# Molybdopterin Synthase Catalytic Subunit 1: A Case Study in Interface Recognition

Target, molybdopterin synthase catalytic subunit 1 (possibly one domain of it): MSRMAQTHEHPGEQPSPDPIRLLGIRDTPLSVDEVFAAVGDSAAGGTALFVGTVRDHDGGADVARLGYSSHPTAEAELRRVAEKVAADFPVRALAAVHRVGDLEIGDLAVVVAVSCPHRAEAFAASRRLIDDLKSEVPIWKHQTFHDGTQEWVGA

Starting binder, a minibinder of 89 residues: MISSKEFKEDLKKSLIGQTIYAKYKGQIVKLKFDKKFKIEKIMFKKVEDKIAGKAKIFIRKEGNKTYYVDLHFLVDNGEFKFEEAELKE

The predicted pose of the binder on its target:
């Protein structure tokens, strides 16, 4: 009876023994199917997927191409960010891949997924993952204009 | 918080007199940084107790060619470590 005063947690759940299933900084096209498959978990009732794509007017009308580059430490920092999200949320499985190199309009720049027991946690964890990836992982976007000049976004 | 201008000046001071190996057209070349180079662009992120960054550095102009270096660096305990470099035209 005194158990009614306890903080409510998701009953019947066990900690995920290996919640980080896939991390990568890739110079090849990303796969939504690969990322979604990586976070499959029988104890997860909610999966949130985020796909970032290259837009046709990201940064202005004269942009010919977009690109991303990563610092040599970026994979280690991506792992650290993922580990923090897995520690702060009831993550069953987590995956995150980011594209580098030159991209065309419509290309996938980033794909992440988080599976949790329920949808609310999955949304919250996936949002945190994207936000922390953007702010804490040293990956930078650049624009190449039709005249061949290049601008580092956020410099 | 350090400004981009101040960080450029700190990077320049740490590079003066340094020799760095850079990739150029599939080969490795030695670059000695005298005081005539200029840091054109810099980006960096504070990551825990370190700073990860990159810079575009003007080296020299030869006729119609302008040479730049793309440099990755890390700042750890206030010291610059130079990671990867590429010389470009």
């Amino acid at each position: 009876m005194s158990r009614m005063a306890q903080t409510h947690e998701h009953p019947g759940e066990q900690p995920s023994p290996d919640p980080i299933r896939l991390l990568g900084i890739r110079d090849t096209p990303l796969s939504v199917d690969e990322v979604f498959a990586a976070v499959g978990d029988s104890a997860a009732g909610g999966t949130a997927l985020f796909v970032g794509t290259v837009r046709d007017h990201d940064g202005g009308a004269d942009v010919a191409r977009l690109g991303y580059s990563s610092h040599p430490t970026a994979e280690a920092e991506l792992r650290r960010v993922a580990e923090k999200v897995a520690a702060d949320f009831p993550v069953r499985a987590l995956a995150a891949v980011h594209r580098v190199g030159d991209l065309e309009i419509g290309d996938l720049a980033v794909v992440v997924a988080v599976s949790c027991p329920h949808r609310a946690e999955a949304f919250a964890a996936s949002r945190r993952l994207i936000d922390d990836l953007k702010s804490e992982v040293p990956i930078w976007k650049h624009q190449t204009f039709h005249d061949g000049t290049q601008e580092w976004v956020g410099a | 918080m350090i400004s981009s201008k101040e960080f450029k000046e700190d990077l320049k001071k740490s590079l003066i007199g340094q020799t760095i190996y850079a990739k150029y057209k599939g080969q490795i070349v030695k670059l000695k940084f005298d005081k005539k180079f200029k840091i054109e662009k810099i980006m960096f992120k504070k990551v825990e107790d370190k700073i990860a960054g990159k810079a575009k550095i003007f080296i020299r102009k030869e006729g119609n060619k302008t040479y730049y270096v793309d440099l990755h660096f890390l700042v750890d305990n206030g010291e610059f470590k130079f990671e990867e470099a590429e010389l470009k035209e």

## The site

The target is an enzyme subunit that takes part in making the molybdenum cofactor. The binder meets it mainly through strands 3, 4 and 5. The structures shown and the verdicts on binding are all computed; nothing here has been measured.

The target's surface mixes several characters. W140 and W152 offer broad aromatic faces, H71, P72, V137 and P138 form loop surfaces, and E77 and R80 bring charge from a helix. On the starting binder, K41, M43 and K54 lie against W152, with M43 and K54 also touching W140. K45 hydrogen-bonds to the target's backbone at K134 and V137, and E48 forms a salt bridge with R80. A52 and H72 meet the loop around H71, where F73 adds a hydrogen bond from its own backbone. Each variant below is compared with the parent, the best design so far.

## H72Y

The mutation H72Y, on strand 5, is predicted to boost binding. H72 rests on the target's H71 and P72; Y72 keeps both and also reaches W140. The larger aromatic ring probably helps by covering more of this surface. Y72 enters the parent.

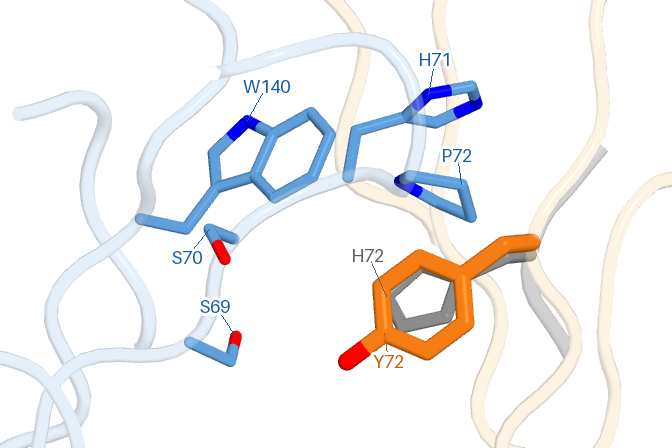
H72Y beside target residues H71, P72 and W140, with the old side chain gray, the new one orange and the target blue. These views use one predicted model apiece and draw its polar contacts as dashes; only those that persist from model to model count as bonds in the text.

## K45Q and A52T

Together, K45Q on strand 3 and A52T on strand 4 are predicted to be severely damaging. In the parent, K45 hydrogen-bonds to the backbone of target residues K134 and V137, while A52 sits against H71 and P138. The model cannot place the variant reliably, so its new contacts are unknown. Glutamine is shorter and uncharged, which may cost K45's bonds, but the pair leaves the blame unassigned. The parent stays.

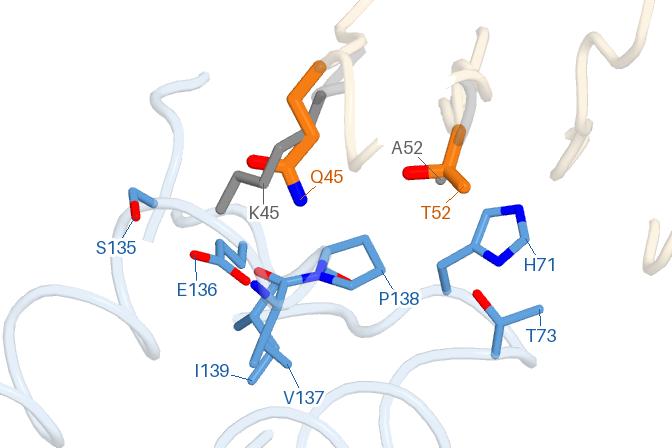
K45Q and A52T laid onto the parent's pose, near target residues H71, V137 and P138.

## M43E and Y72R

Combining M43E on strand 3 with Y72R on strand 5 is expected to hurt binding badly. M43 covers the target's W140, W152 and V153, and Y72 touches H71, P72 and W140. Both mutations put charge where the parent makes largely nonpolar contact, a likely mismatch, though no trustworthy pose shows what replaces it. Neither is kept.

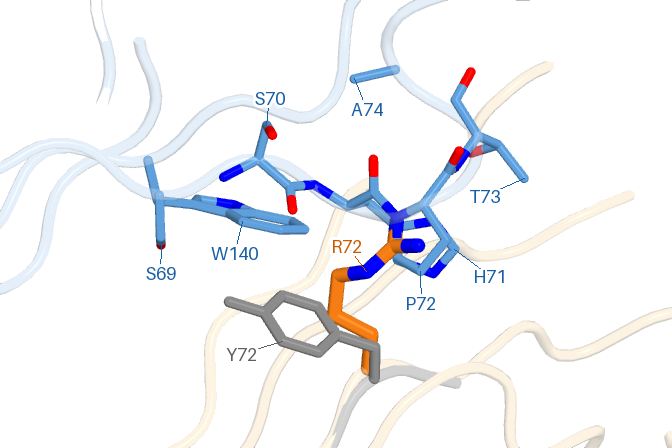
Y72R laid onto the parent's pose, near target residues H71, P72 and W140.

## K41Y and K45Y

With K41Y and K45Y, both on strand 3, binding is predicted to weaken greatly. The parent's K41 lies on the target's W152, and K45 holds the backbone of K134 and V137. Tyrosine is aromatic and lacks lysine's positive charge, so it may not replace K45's bonds. The variant's placement is too uncertain to check this, or to separate the two mutations. The parent is unchanged.

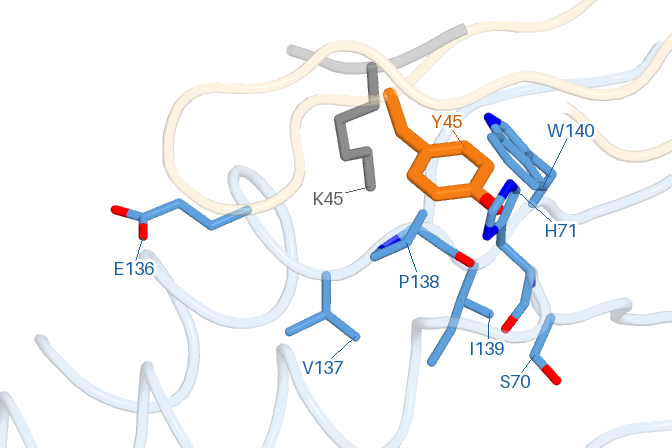
K45Y laid onto the parent's pose, near target residues E136, V137 and P138.

## E48Q and Y72M

The pair E48Q, in a loop, and Y72M, on strand 5, is predicted to strengthen binding. Q48 gives up the salt bridge with the target's R80 but still rests on it. M72 keeps H71 and P72 while leaving W140. Elsewhere, K41 gains a salt bridge with the target's E151. A flexible, nonpolar methionine plausibly suits the H71–P72 surface, yet the share owed to each mutation is unknown. Both pass into the parent.

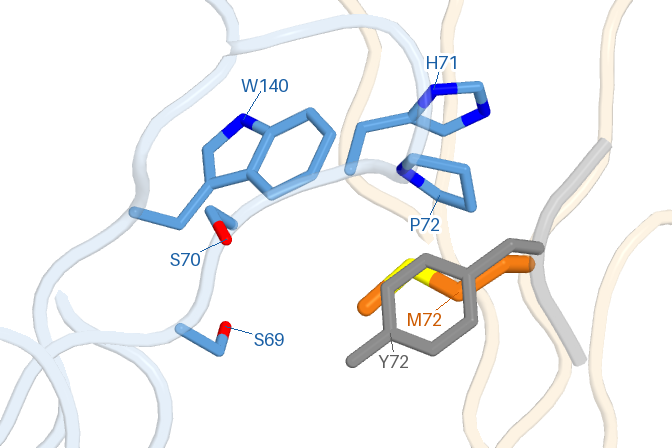
Y72M beside target residues H71, P72 and W140.

## K45W and K54M

K45W on strand 3 and K54M on strand 4 are jointly predicted to diminish binding sharply. K45 makes its usual backbone hydrogen bonds to the target's K134 and V137; K54 bonds to S69 and lies on W140 and W152. Tryptophan cannot offer lysine's charged end, a plausible cost at position 45. With no dependable pose, K54M cannot be judged separately. The parent carries on as before.

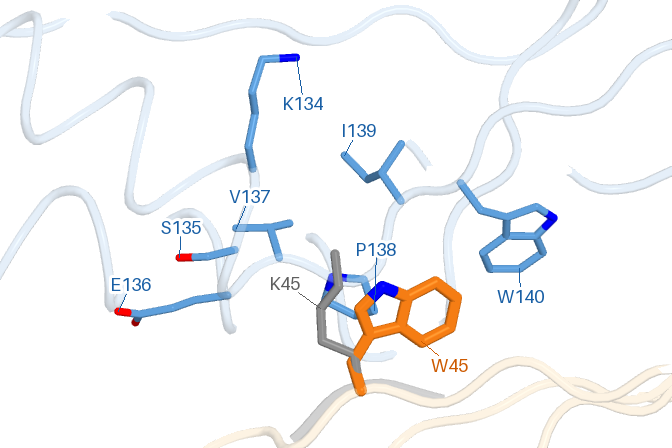
K45W near target residues K134, V137 and P138.

## M43S and L74M

For M43S on strand 3 with L74M on strand 5, the prediction is a large loss of binding. M43 covers the target's W140, W152 and A155, but S43 retains only W140. Position 74 trades H71 for T73. The small, polar serine probably leaves the tryptophans poorly covered, although L74M may also contribute. Both mutations are dropped.

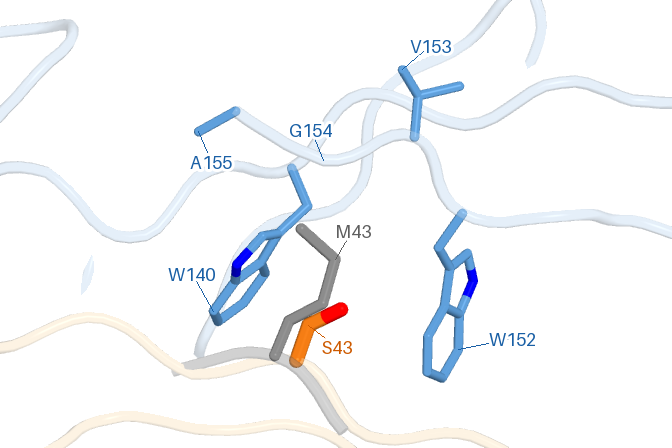
M43S near target residues W140, W152 and A155.

## F44W and K54L

F44W on strand 3, joined with K54L on strand 4, is predicted to be advantageous. W44 grazes the target's W140, much as F44 does. L54 loses the hydrogen bond to S69 but stays against both W140 and W152. An uncharged, nonpolar side chain plausibly fits between these aromatic neighbors, though F44W may share the credit. The new parent contains both.

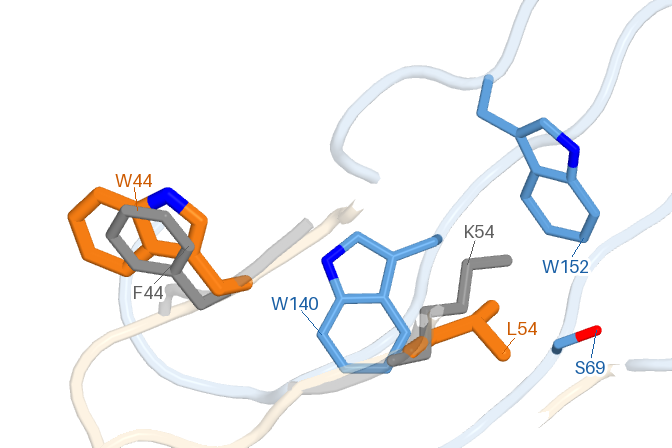
F44W and K54L near target residues S69, W140 and W152.

## K41Q and F73N

The combination of K41Q on strand 3 and F73N on strand 5 is expected to be highly damaging. K41 rests on the target's W152, whereas Q41 finds no lasting partner. N73 still makes its backbone hydrogen bond to H71, so that bond does not explain the loss. The binder also shifts on the target, and glutamine's shorter reach may be part of the reason. The parent remains.

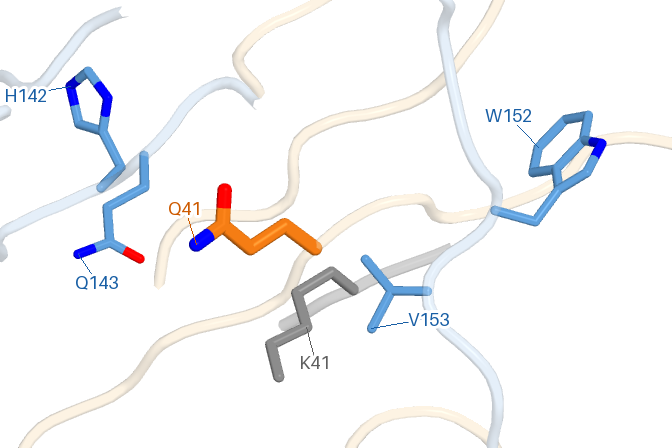
K41Q near target residues H142, W152 and V153.

## G53E and F73S

G53E on strand 4 and F73S on strand 5, taken together, are predicted to weaken binding profoundly. G53 only grazes the target's H71 and W140, and F73 hydrogen-bonds to H71 through its backbone. Glutamate adds both bulk and charge where there was no side chain, a possible source of trouble. The variant has no reliable pose, and F73S could matter too. Neither mutation is adopted.

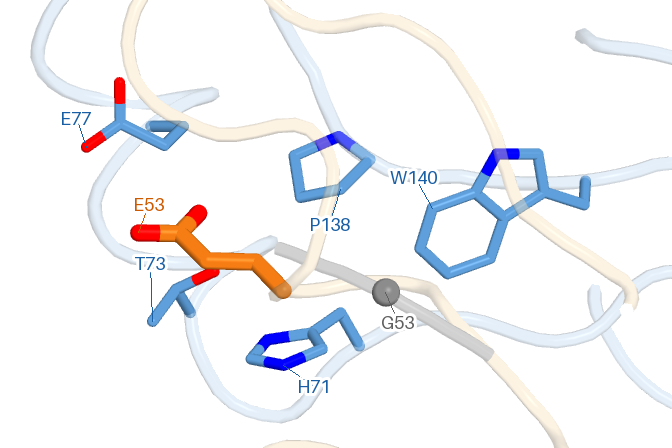
G53E laid onto the parent's pose, near target residues H71, P138 and W140.

## A52V

Alone on strand 4, A52V is predicted to be strongly damaging. V52 keeps A52's contacts with the target's H71 and P138, while nearby V47 loses its touch on P138. Valine's extra bulk may be hard to accommodate, but these modest contact changes do not account for so large a loss. A52 stays in the parent.

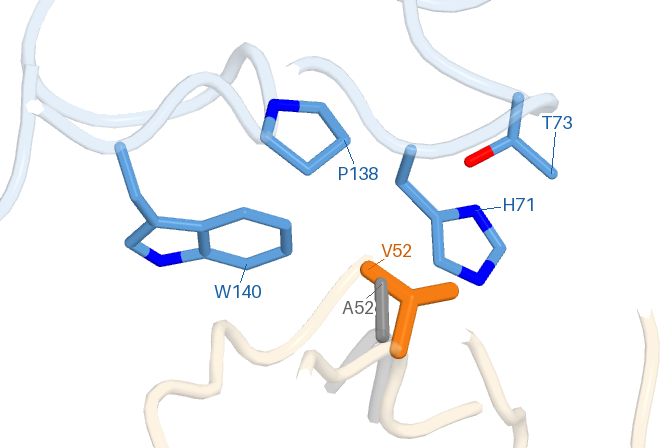
A52V near target residues H71, P138 and W140.

## W44L and G53P

W44L on strand 3 plus G53P on strand 4 is predicted to cut binding heavily. Both parent residues only skim the target: W44 at W140, G53 at H71 and W140. Proline has no backbone N–H to donate and can disrupt a strand, so the fault may lie in the binder's own fold. The pose is too uncertain to test that or to clear W44L. The parent is retained.

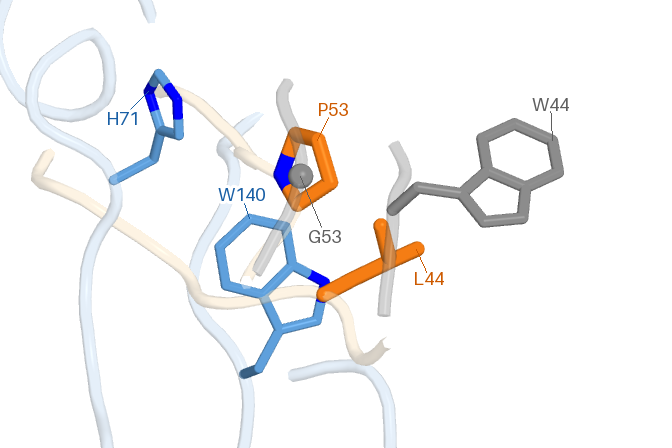
W44L and G53P laid onto the parent's pose, near target residues H71 and W140.

## A52K and M72K

Placing lysine at both positions, A52K on strand 4 and M72K on strand 5, is expected to hurt binding severely. A52 sits on the target's H71 and P138, and M72 on H71 and P72. Two long, charged side chains probably suit this compact, mostly nonpolar patch poorly. No firm pose emerges, and the two effects cannot be divided. The parent keeps A52 and M72.

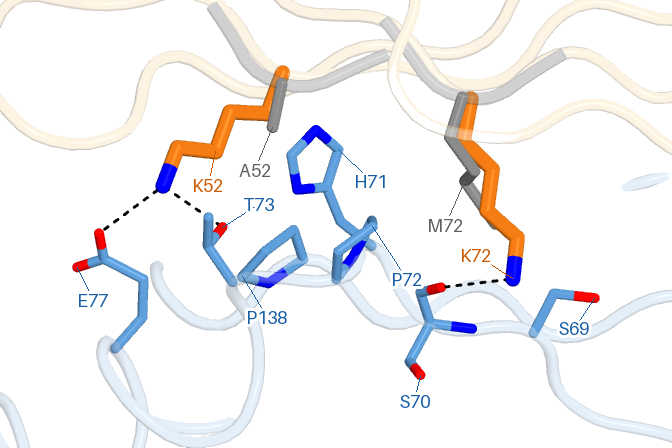
A52K and M72K near target residues H71, P72 and P138.

## M72V and E84Y

M72V on strand 5 and E84Y on strand 6 are together predicted to be very damaging. V72 still touches the target's H71 and P72, but Y84 loses E84's contact with P72. Valine is also smaller than methionine and may cover less surface. Whether one mutation dominates remains open. Both are left out.

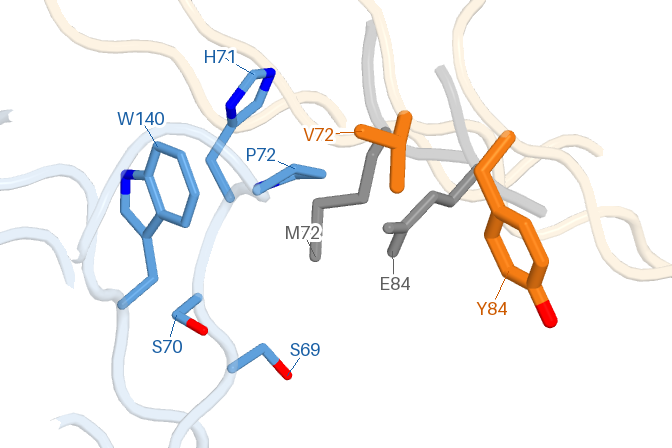
M72V and E84Y near target residues H71, P72 and W140.

## W44M and L74F

With W44M on strand 3 and L74F on strand 5, binding is predicted to weaken, though less drastically than in many of the variants above. M44 still only brushes the target's W140. F74 sits more firmly on H71 and T73 than L74 does, so the contacts do not explain the decline. The parent holds its place.

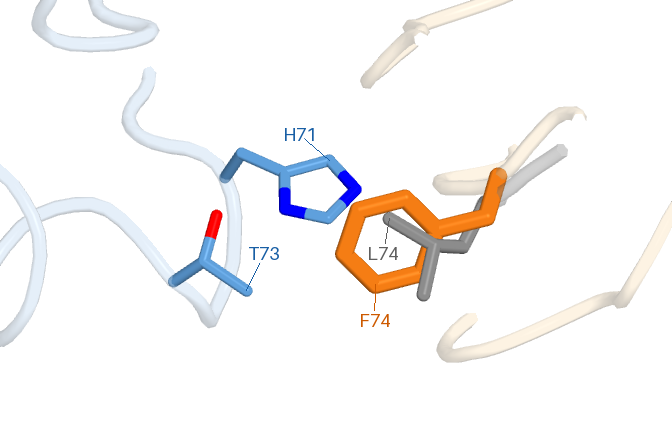
L74F near target residues H71 and T73.

## K46R and E84I

K46R on strand 3 and E84I on strand 6 are predicted to be tolerated, leaving binding about the same. Position 46 has no steady target contact before or after. I84 gives up P72, and K41 loses W152, while K56 gains a salt bridge with the target's E151 and D70 a hydrogen bond to W152. These gains may offset the losses. Without a clear advantage, the variant does not replace the parent.

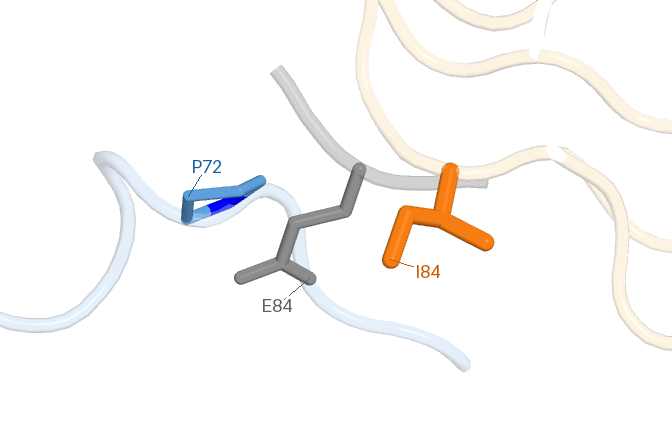
E84I near target residue P72.

## K45Y and E83V

K45Y on strand 3, now paired with E83V on strand 6, is predicted to be extremely damaging. K45 again supplies hydrogen bonds to the target's backbone at K134 and V137; E83 merely grazes H71 and P72. Losing lysine's charge and bonding ability is a plausible cause, but the unreliable pose and the second mutation leave doubt. The parent stands.

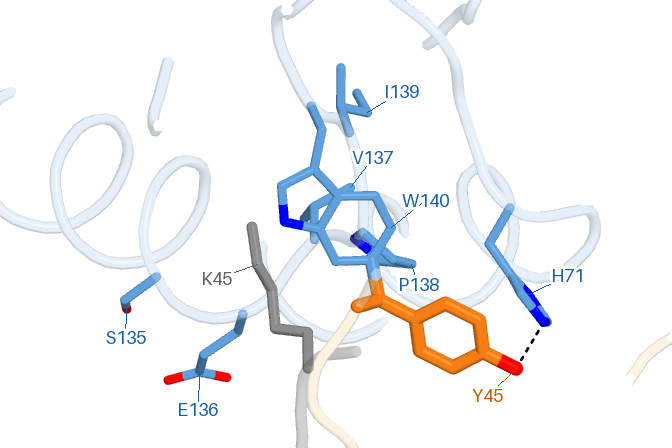
K45Y near target residues S135, V137 and P138.

## The final design

The best design is the parent formed by F44W and K54L, which also carries E48Q and methionine at position 72. It is predicted to bind far better than the starting binder.

Final binder: MISSKEFKEDLKKSLIGQTIYAKYKGQIVKLKFDKKFKIEKIMWKKVQDKIAGLAKIFIRKEGNKTYYVDLMFLVDNGEFKFEEAELKE

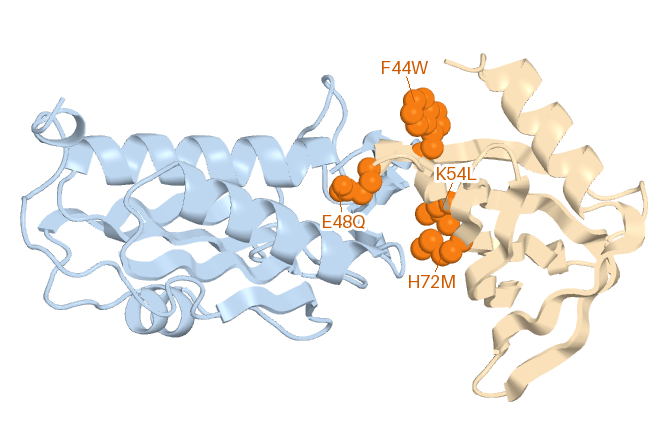
The whole final complex, with the target pale blue, the binder pale orange and the side chains that differ from the start as orange spheres.

## What this target wants from a binder

The predictions favor nonpolar cover over the target's W140 and W152. M43 and L54 provide it on the final binder, with K41 also resting on W152. Glutamate or serine at 43, and tyrosine or glutamine at 41, appear only in losing pairs, so keeping M43 and K41 is sensible but not proven essential.

Position 45 favors lysine, which can hydrogen-bond to the target's backbone at K134 and V137 while lying along V137 and P138. Glutamine, tryptophan and tyrosine all accompany large predicted losses, always beside another mutation.

Near the target's H71, small size matters at position 52: A52V fails on its own, and threonine and lysine fail in pairs. G53 is also best left alone, since glutamate and proline both occur in losing pairs. Position 72 favors a sizeable, uncharged side chain. Tyrosine improves on histidine, and methionine appears in a further gain, while arginine, lysine and valine accompany losses.

At the edges the evidence is thinner. Q48 touches the target's E77 and R80 in the final model, so a salt bridge to R80 seems dispensable. Position 84 may tolerate isoleucine. The main things to avoid are charge at 43 or 72, added bulk at 52, and replacing K45.